Side-chain swaps in a minibinder against a PRC-barrel domain protein

The target is a PRC-barrel domain-containing protein from Peregrinibacteria bacterium.

Target sequence: MQTRFSTCRGMEVVEETNGKLVGLISNMLIDPDSGKILGFYIFVNSGFFFGGEKFVSSIDVLNIGTRFIIRDVDVICDPNDIIRLQPILKDSRSVLKQRIVSESGRYLGKCADVQFDTKSFIVQWLFPKKLYKWMVSIPVSAILEIKPKMILVKNIDSAKSLAEEEGQSIFCSRTKVPDVSI

Starting binder: DATIDFFRAYLRLLDALDELEDEDTEAKRARVRRLRREARRMAREGGPELRARNRAFERAIRRRR

All structures and changes in binding described here are computed by a model that judges predicted interfaces, and none has been measured.

Trial 1. Glu49Asp shortens an acidic side chain in the binder's third helix, where Glu49 only grazes target Gly47. Predicted binding is essentially unchanged. Asp49 makes no lasting contact with the target, so there is probably little here to gain or lose. The starting design remains the current lead.

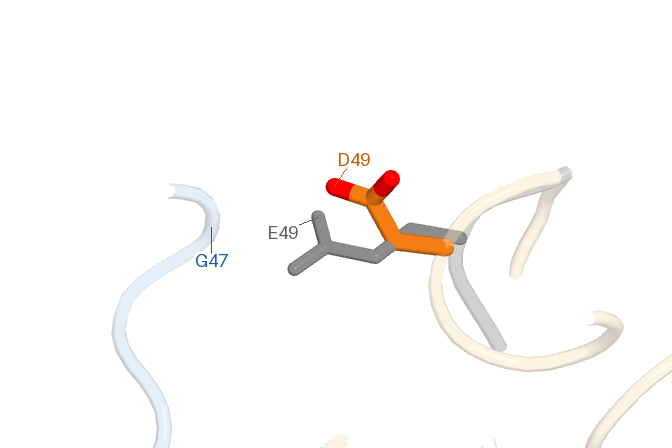
Glu49Asp near target Gly47, with the old side chain in gray, the new one in orange and the target's residues in blue. Each close-up shows one of several predicted models, with close polar atoms joined by dashes; some don't hold up in repeat predictions, and the text doesn't count them.

Trial 2. Asp1Glu + Ile4Thr + Arg53Val + Phe57Ile changes both ends of the binder. Asp1 brushes target Leu21 and Asn45, and Ile4 rests on target Leu21, Gly23 and Leu24. In the third helix, Arg53 hydrogen-bonds to the backbone of target Val44 and lies against Phe49, while Phe57 meets target Phe43. The modelled interaction gets much weaker, and the binder can no longer be placed reliably. Losing the aromatic contact with target Phe43 may contribute, but any of the swaps could be responsible. None is kept.

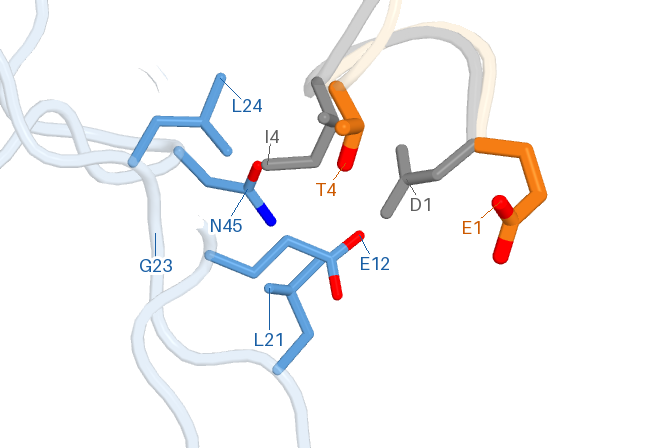
Ile4Thr and Asp1Glu beside target Leu21, Gly23, Leu24 and Asn45.

Trial 3. Ile4Thr + Lys28Asn puts small polar residues in the first and second helices. Ile4 covers target Leu21, Gly23 and Leu24, and Lys28 leans on target Tyr132. Predicted binding is improved. Thr4 still touches target Leu24 and adds a hydrogen bond to Asn45, while Asn28 hydrogen-bonds to target Tyr132. Short polar groups seem to suit these partners, though the credit cannot be divided. The result also suggests that Thr4 alone does not explain trial 2. This variant becomes the current lead.

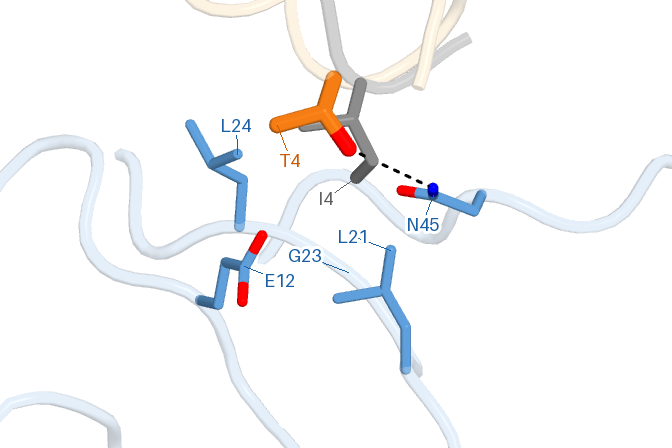
Ile4Thr with target Leu21, Gly23, Leu24 and Asn45.

Trial 4. Asp1Glu + Asp15His + Glu19Lys + Arg53Ile alters several charged positions. In the current lead, Asp1 touches target Leu21 and hydrogen-bonds to Asn45, and Asp15 forms a salt bridge with target Arg9. Glu19 lies against target Tyr132, and Arg53 hydrogen-bonds to the target backbone at Val44 and Ser46. Predicted affinity is far lower. His15 has no stable partner, Glu1 and Lys19 keep only faint contacts, and Ile53 trades the hydrogen bonds for a contact with target Gly51. Binder Asp22 also stops packing against target Lys110. The combined loss of polar interactions is a plausible cause, and the set is dropped.

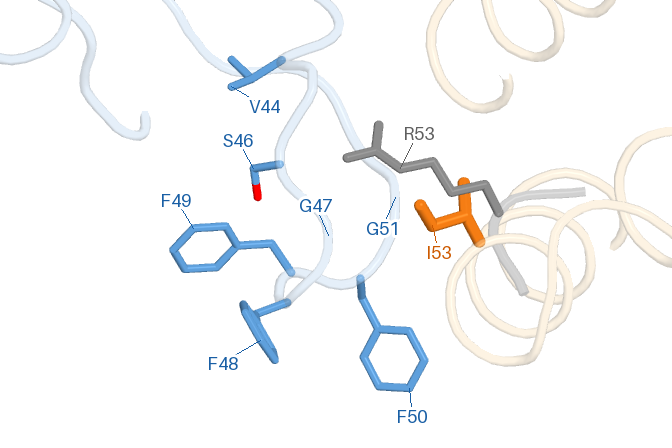
Arg53Ile beside the target stretch that includes Val44, Ser46, Phe49 and Gly51.

Trial 5. Asp22Leu replaces an acid in the first helix that lies against target Lys110 and forms a salt bridge with it. The swap is predicted to strengthen binding. Leu22 nestles against target Lys97, Lys110 and Ala112. Lysine has a long hydrocarbon stem beneath its charge, so these residues probably offer a greasy patch that rewards leucine more than an exposed ion pair.

Other contacts shift too. Binder Leu11 reaches target Leu24, Leu14 reaches target Phe43, and Asp18 pairs with target Arg9, while Asp1 loses its hydrogen bond to target Asn45 and Thr4 leaves target Leu24. Leu22 joins the current lead.

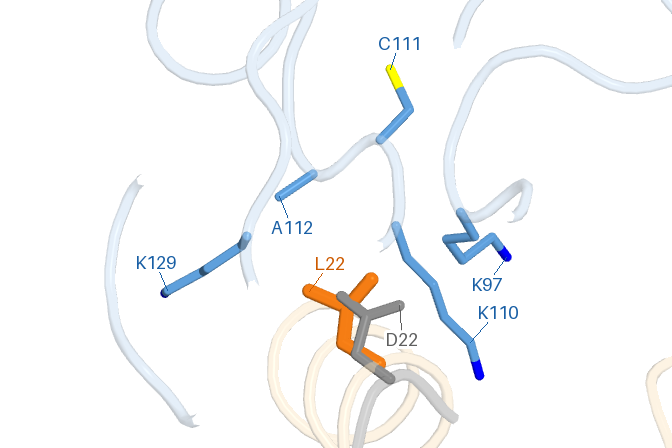
Asp22Leu with target Lys97, Lys110 and Ala112, the old binder overlaid on the new pose.

Trial 6. Arg8His + Tyr10Leu + Met42Ile + Arg53Glu touches all three helices. Arg8 forms a salt bridge with target Glu12, hydrogen-bonds to the Gly10 backbone and rests on Leu24. Tyr10 sits against target Phe43, Met42 has no regular target contact, and Arg53 hydrogen-bonds to the backbone of target Val44. The modelled interaction gets stronger.

His8 keeps only the contact with target Leu24, Leu10 stays on target Phe43, Ile42 remains uninvolved, and Glu53 merely skims target Phe49 and Phe50. Thr4 loses its hydrogen bond to target Asn45. Meanwhile, binder Leu11 gains target Gly10, and Leu14 gains target Arg9 and Ser26. A closer fit of the first helix may outweigh the lost polar bonds, although no single swap can be credited. All four enter the current lead.

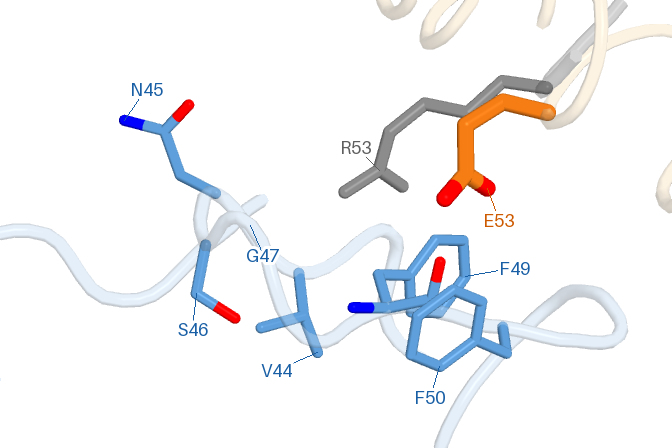
Arg53Glu near target Val44, Phe49 and Phe50.

Trial 7. Leu10Asp + Phe57Ala changes a pair of binder residues that both press on target Phe43. Predicted binding is sharply reduced, and the model finds no convincing bound arrangement. Aspartate brings a charge up to an aromatic ring and alanine removes most of a large side chain, so either could spoil the hydrophobic cover over that residue. The current lead stays.

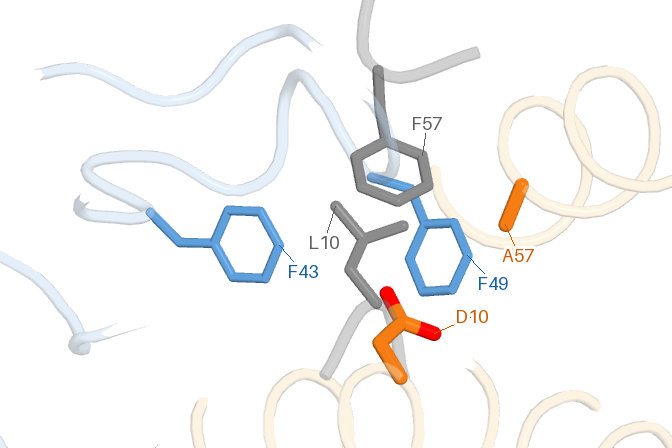
Leu10Asp and Phe57Ala with target Phe43 and Phe49.

Trial 8. Leu10Val substitutes a smaller hydrophobic residue for the leucine resting on target Phe43. This is predicted to weaken binding greatly. Val10 still touches that ring, but binder Leu14 loses target Arg9 and Ser26, and Glu23 loses its hydrogen bond to the backbone of target Leu131. Valine is shorter than both leucine and the original tyrosine, and it branches close to the backbone, which suits a helix less well. That may disturb how the whole helix sits. Leu10 is retained.

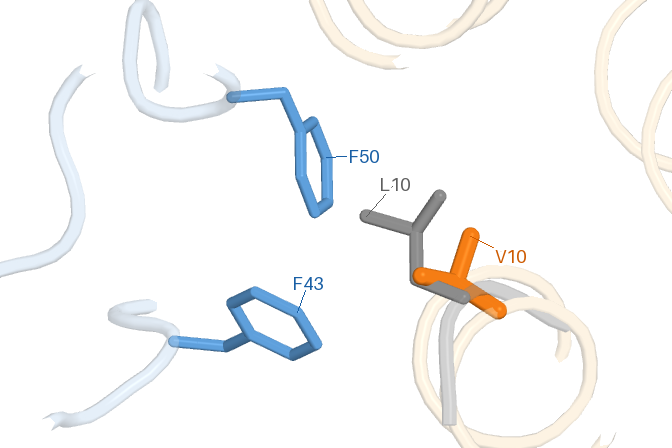
Leu10Val beside target Phe43 and Phe50.

Trial 9. Glu19Ala + Glu21Asp + Arg63Pro + Arg64Gln alters the far ends of the first and third helices. Glu19 forms a salt bridge with target Lys129. Glu21 lies along target Lys97, pairs with its charge and uses its own backbone to hydrogen-bond to target Lys110. Arg63 has no settled contact, and Arg64 pairs with the target's Glu53. Predicted affinity is about the same.

Asp21 preserves the interactions of Glu21, whereas Ala19, Pro63 and Gln64 hold on to nothing on the target. The salt bridges from positions 19 and 64 therefore look dispensable, unless something offsets their loss, such as a new contact between binder Glu49 and target Phe49. The current lead is unchanged.

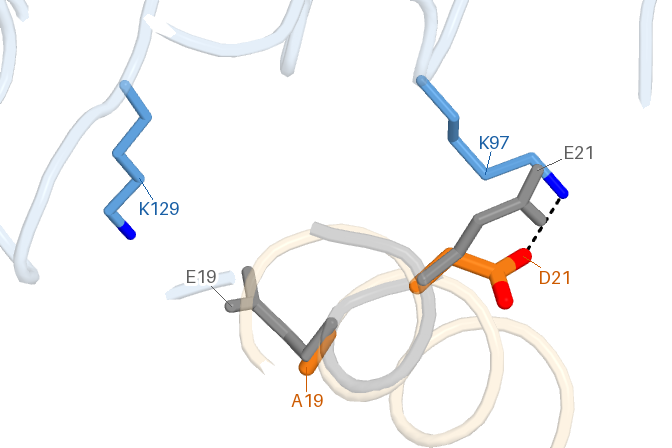
Glu21Asp and Glu19Ala with target Lys97 and Lys129.

Trial 10. Glu19Lys + Glu23Gln reverses one negative charge and removes another. Glu19 pairs with target Lys129, while Glu23, in the loop after the first helix, rests on target Leu131 and Tyr132 and hydrogen-bonds to the Leu131 backbone. Predicted binding is reduced. Lys19 finds no partner, Gln23 keeps the packing without the hydrogen bond, and binder Asn28 loses its bond to target Tyr132. Since Ala19 was tolerated in trial 9, the likelier causes are a positive charge near target Lys129 or a looser hold on the target's loop. Neither swap is kept.

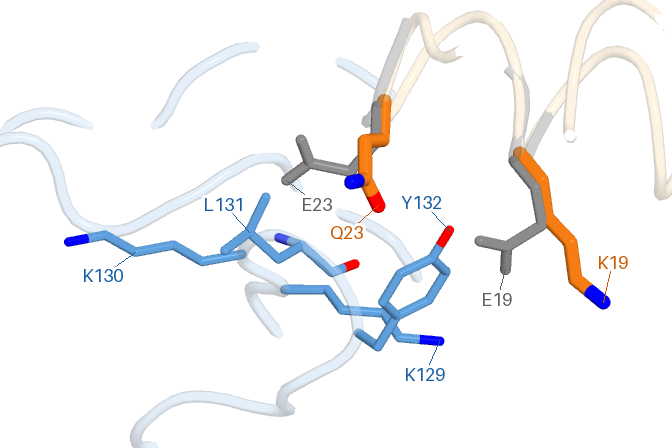
Glu23Gln and Glu19Lys with target Lys129, Lys130, Leu131 and Tyr132.

Trial 11. Phe7Lys + Glu21Pro + Glu53Asp + Arg63Ala again involves the first and third helices. Phe7 lies across target Phe43, Val44 and Asn45, and Glu21 engages target Lys97 and Lys110. Binder Glu53 hardly reaches target Phe49 and Phe50, and Arg63 is free of the target. The modelled interaction becomes far weaker, with no dependable placement of the binder. Lysine puts a charge into a largely hydrophobic contact, and proline both removes an acid and may distort the helix. Either could account for the result, and the variant is discarded.

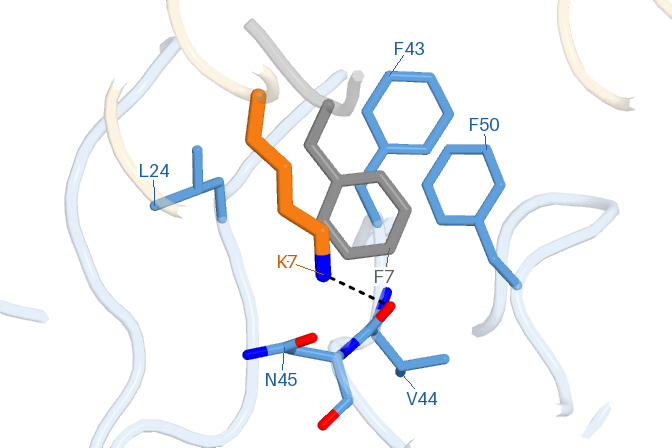
Phe7Lys among target Leu24, Phe43, Val44, Asn45 and Phe50.

Trial 12. Arg63Leu changes a residue near the binder's C-terminus that has no consistent target contact. Predicted binding stays about level. Leu63 does not engage the target either, and a new hydrogen bond from binder Glu49 to target Ser46 brings no clear benefit. Together with trial 9, this suggests that position 63 matters little. The current lead keeps Arg63.

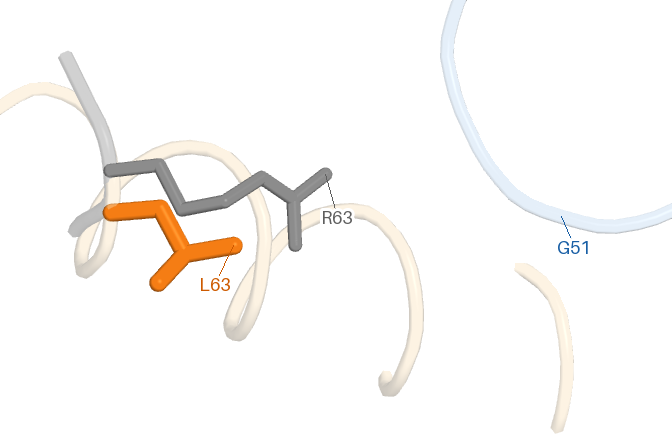
Arg63Leu with target Gly51.

Trial 13. Leu14Trp + Asp15Trp + Asp18Glu + Phe57Tyr enlarges side chains in the middle of the interface. Leu14 fits against target Arg9, Ser26 and Phe43. Asp15 and Asp18 both pair with target Arg9, Asp18 also engages target Lys97, and Phe57 rests on target Phe43. Predicted affinity is much lower, and no trustworthy complex emerges. Neighbouring tryptophans probably overcrowd this surface while removing a salt bridge, though the other swaps may share the blame. The set is not carried forward.

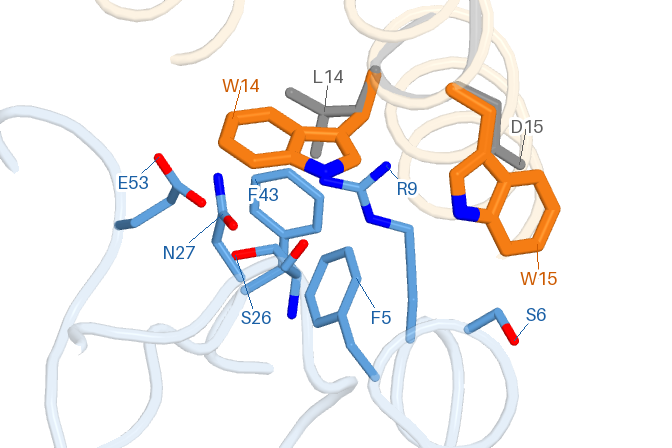
Leu14Trp and Asp15Trp near target Arg9, Ser26, Asn27 and Phe43, with the variant overlaid on the earlier design's pose.

Trial 14. Ala2Ile + Leu14Glu + Leu22Asp + Glu53Phe exchanges leucines for acids and adds hydrophobic bulk elsewhere. Ala2 has no persistent target contact, and binder Glu53 just brushes target Phe49 and Phe50. Leu14 contacts target Arg9, Ser26 and Phe43, and Leu22 contacts target Lys97, Lys110 and Ala112. The combination is predicted to weaken binding severely.

The binder shifts position. Glu14 pairs with target Arg9 but comes close to the like charge of the target's Glu53, and Asp22 makes only a salt bridge with target Lys110. Phe53 settles on target Phe43 and Phe49, and Ile2 stays out of contact. Binder Leu11 loses target Gly10 and Leu24, and Asp18 loses its salt bridge to target Arg9. As trial 5 suggested, ion pairs seem a poor replacement for leucine packing here. The current lead stands.

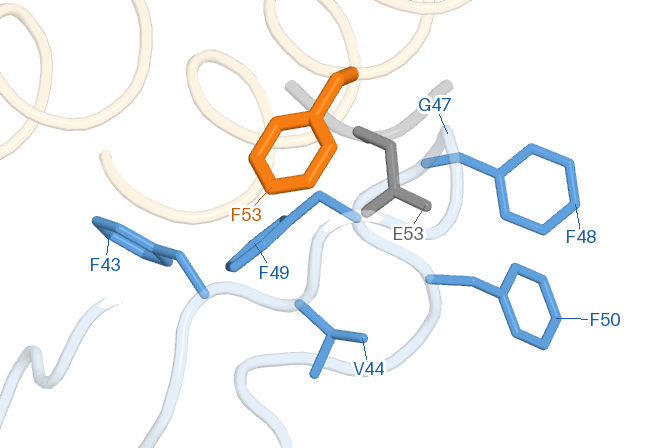
Glu53Phe beside target Phe43, Val44, Phe49 and Phe50.

Trial 15. Leu11Met replaces the first-helix leucine that sits among target Arg9, Gly10, Leu24, Ser26 and Phe43. Predicted binding is greatly reduced. Met11 keeps these contacts except the one with Arg9, a small difference that does not fully explain the drop. Compact, branched leucine may fill the space better than flexible methionine. The swap is not adopted.

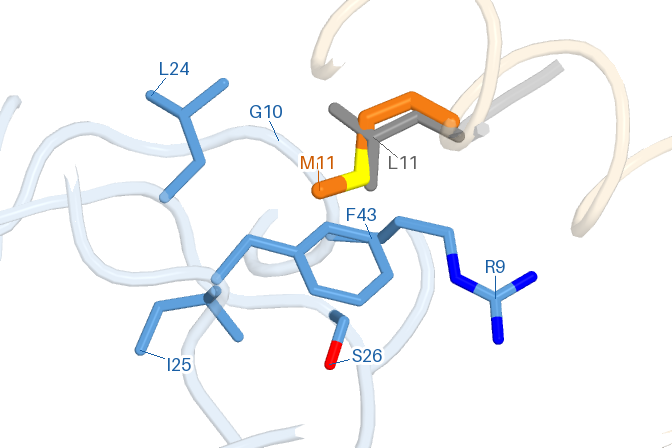
Leu11Met among target Arg9, Gly10, Leu24, Ser26 and Phe43.

The best design overall is the one from trial 6, carrying Ile4Thr + Arg8His + Tyr10Leu + Asp22Leu + Lys28Asn + Met42Ile + Arg53Glu. Its predicted binding is far stronger than that of the starting design, and its interface is modelled with confidence.

Final binder: DATTDFFHALLRLLDALDELELEDTEANRARVRRLRREARRIAREGGPELRAENRAFERAIRRRR

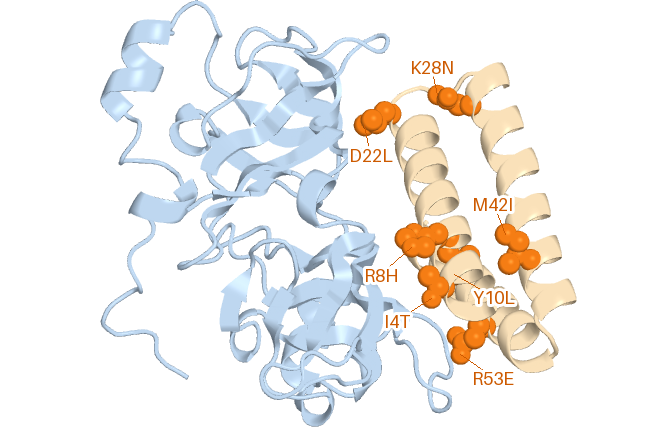
The whole final complex, with the target in pale blue, the binder in pale orange and the side chains that differ from the start as orange spheres.

The predictions favor a well-fitted hydrophobic cluster around target Phe43, supplied by binder Phe7, Leu10, Leu11, Leu14 and Phe57. Shape matters as well as greasiness, since Val10 and Met11 each cause a large predicted loss on their own. The evidence for positions 7, 14 and 57 comes only from combined swaps. At position 22, the predictions prefer leucine against target Lys97, Lys110 and Ala112 to an acid.

Around these contacts, the favored design places acids at binder positions 15, 18 and 21, facing target Arg9 and Lys97. It holds the target's Leu131 and Tyr132 through hydrogen bonds from binder Glu23, Thr25 and Asn28. Binder positions 49 and 63 appear tolerant, and the salt bridges from 19 and 64 appear optional. The predictions argue against charges or shrunken side chains in the Phe43 cluster and, less certainly, against tryptophans at 14 and 15, lysine at 19 and proline at 21.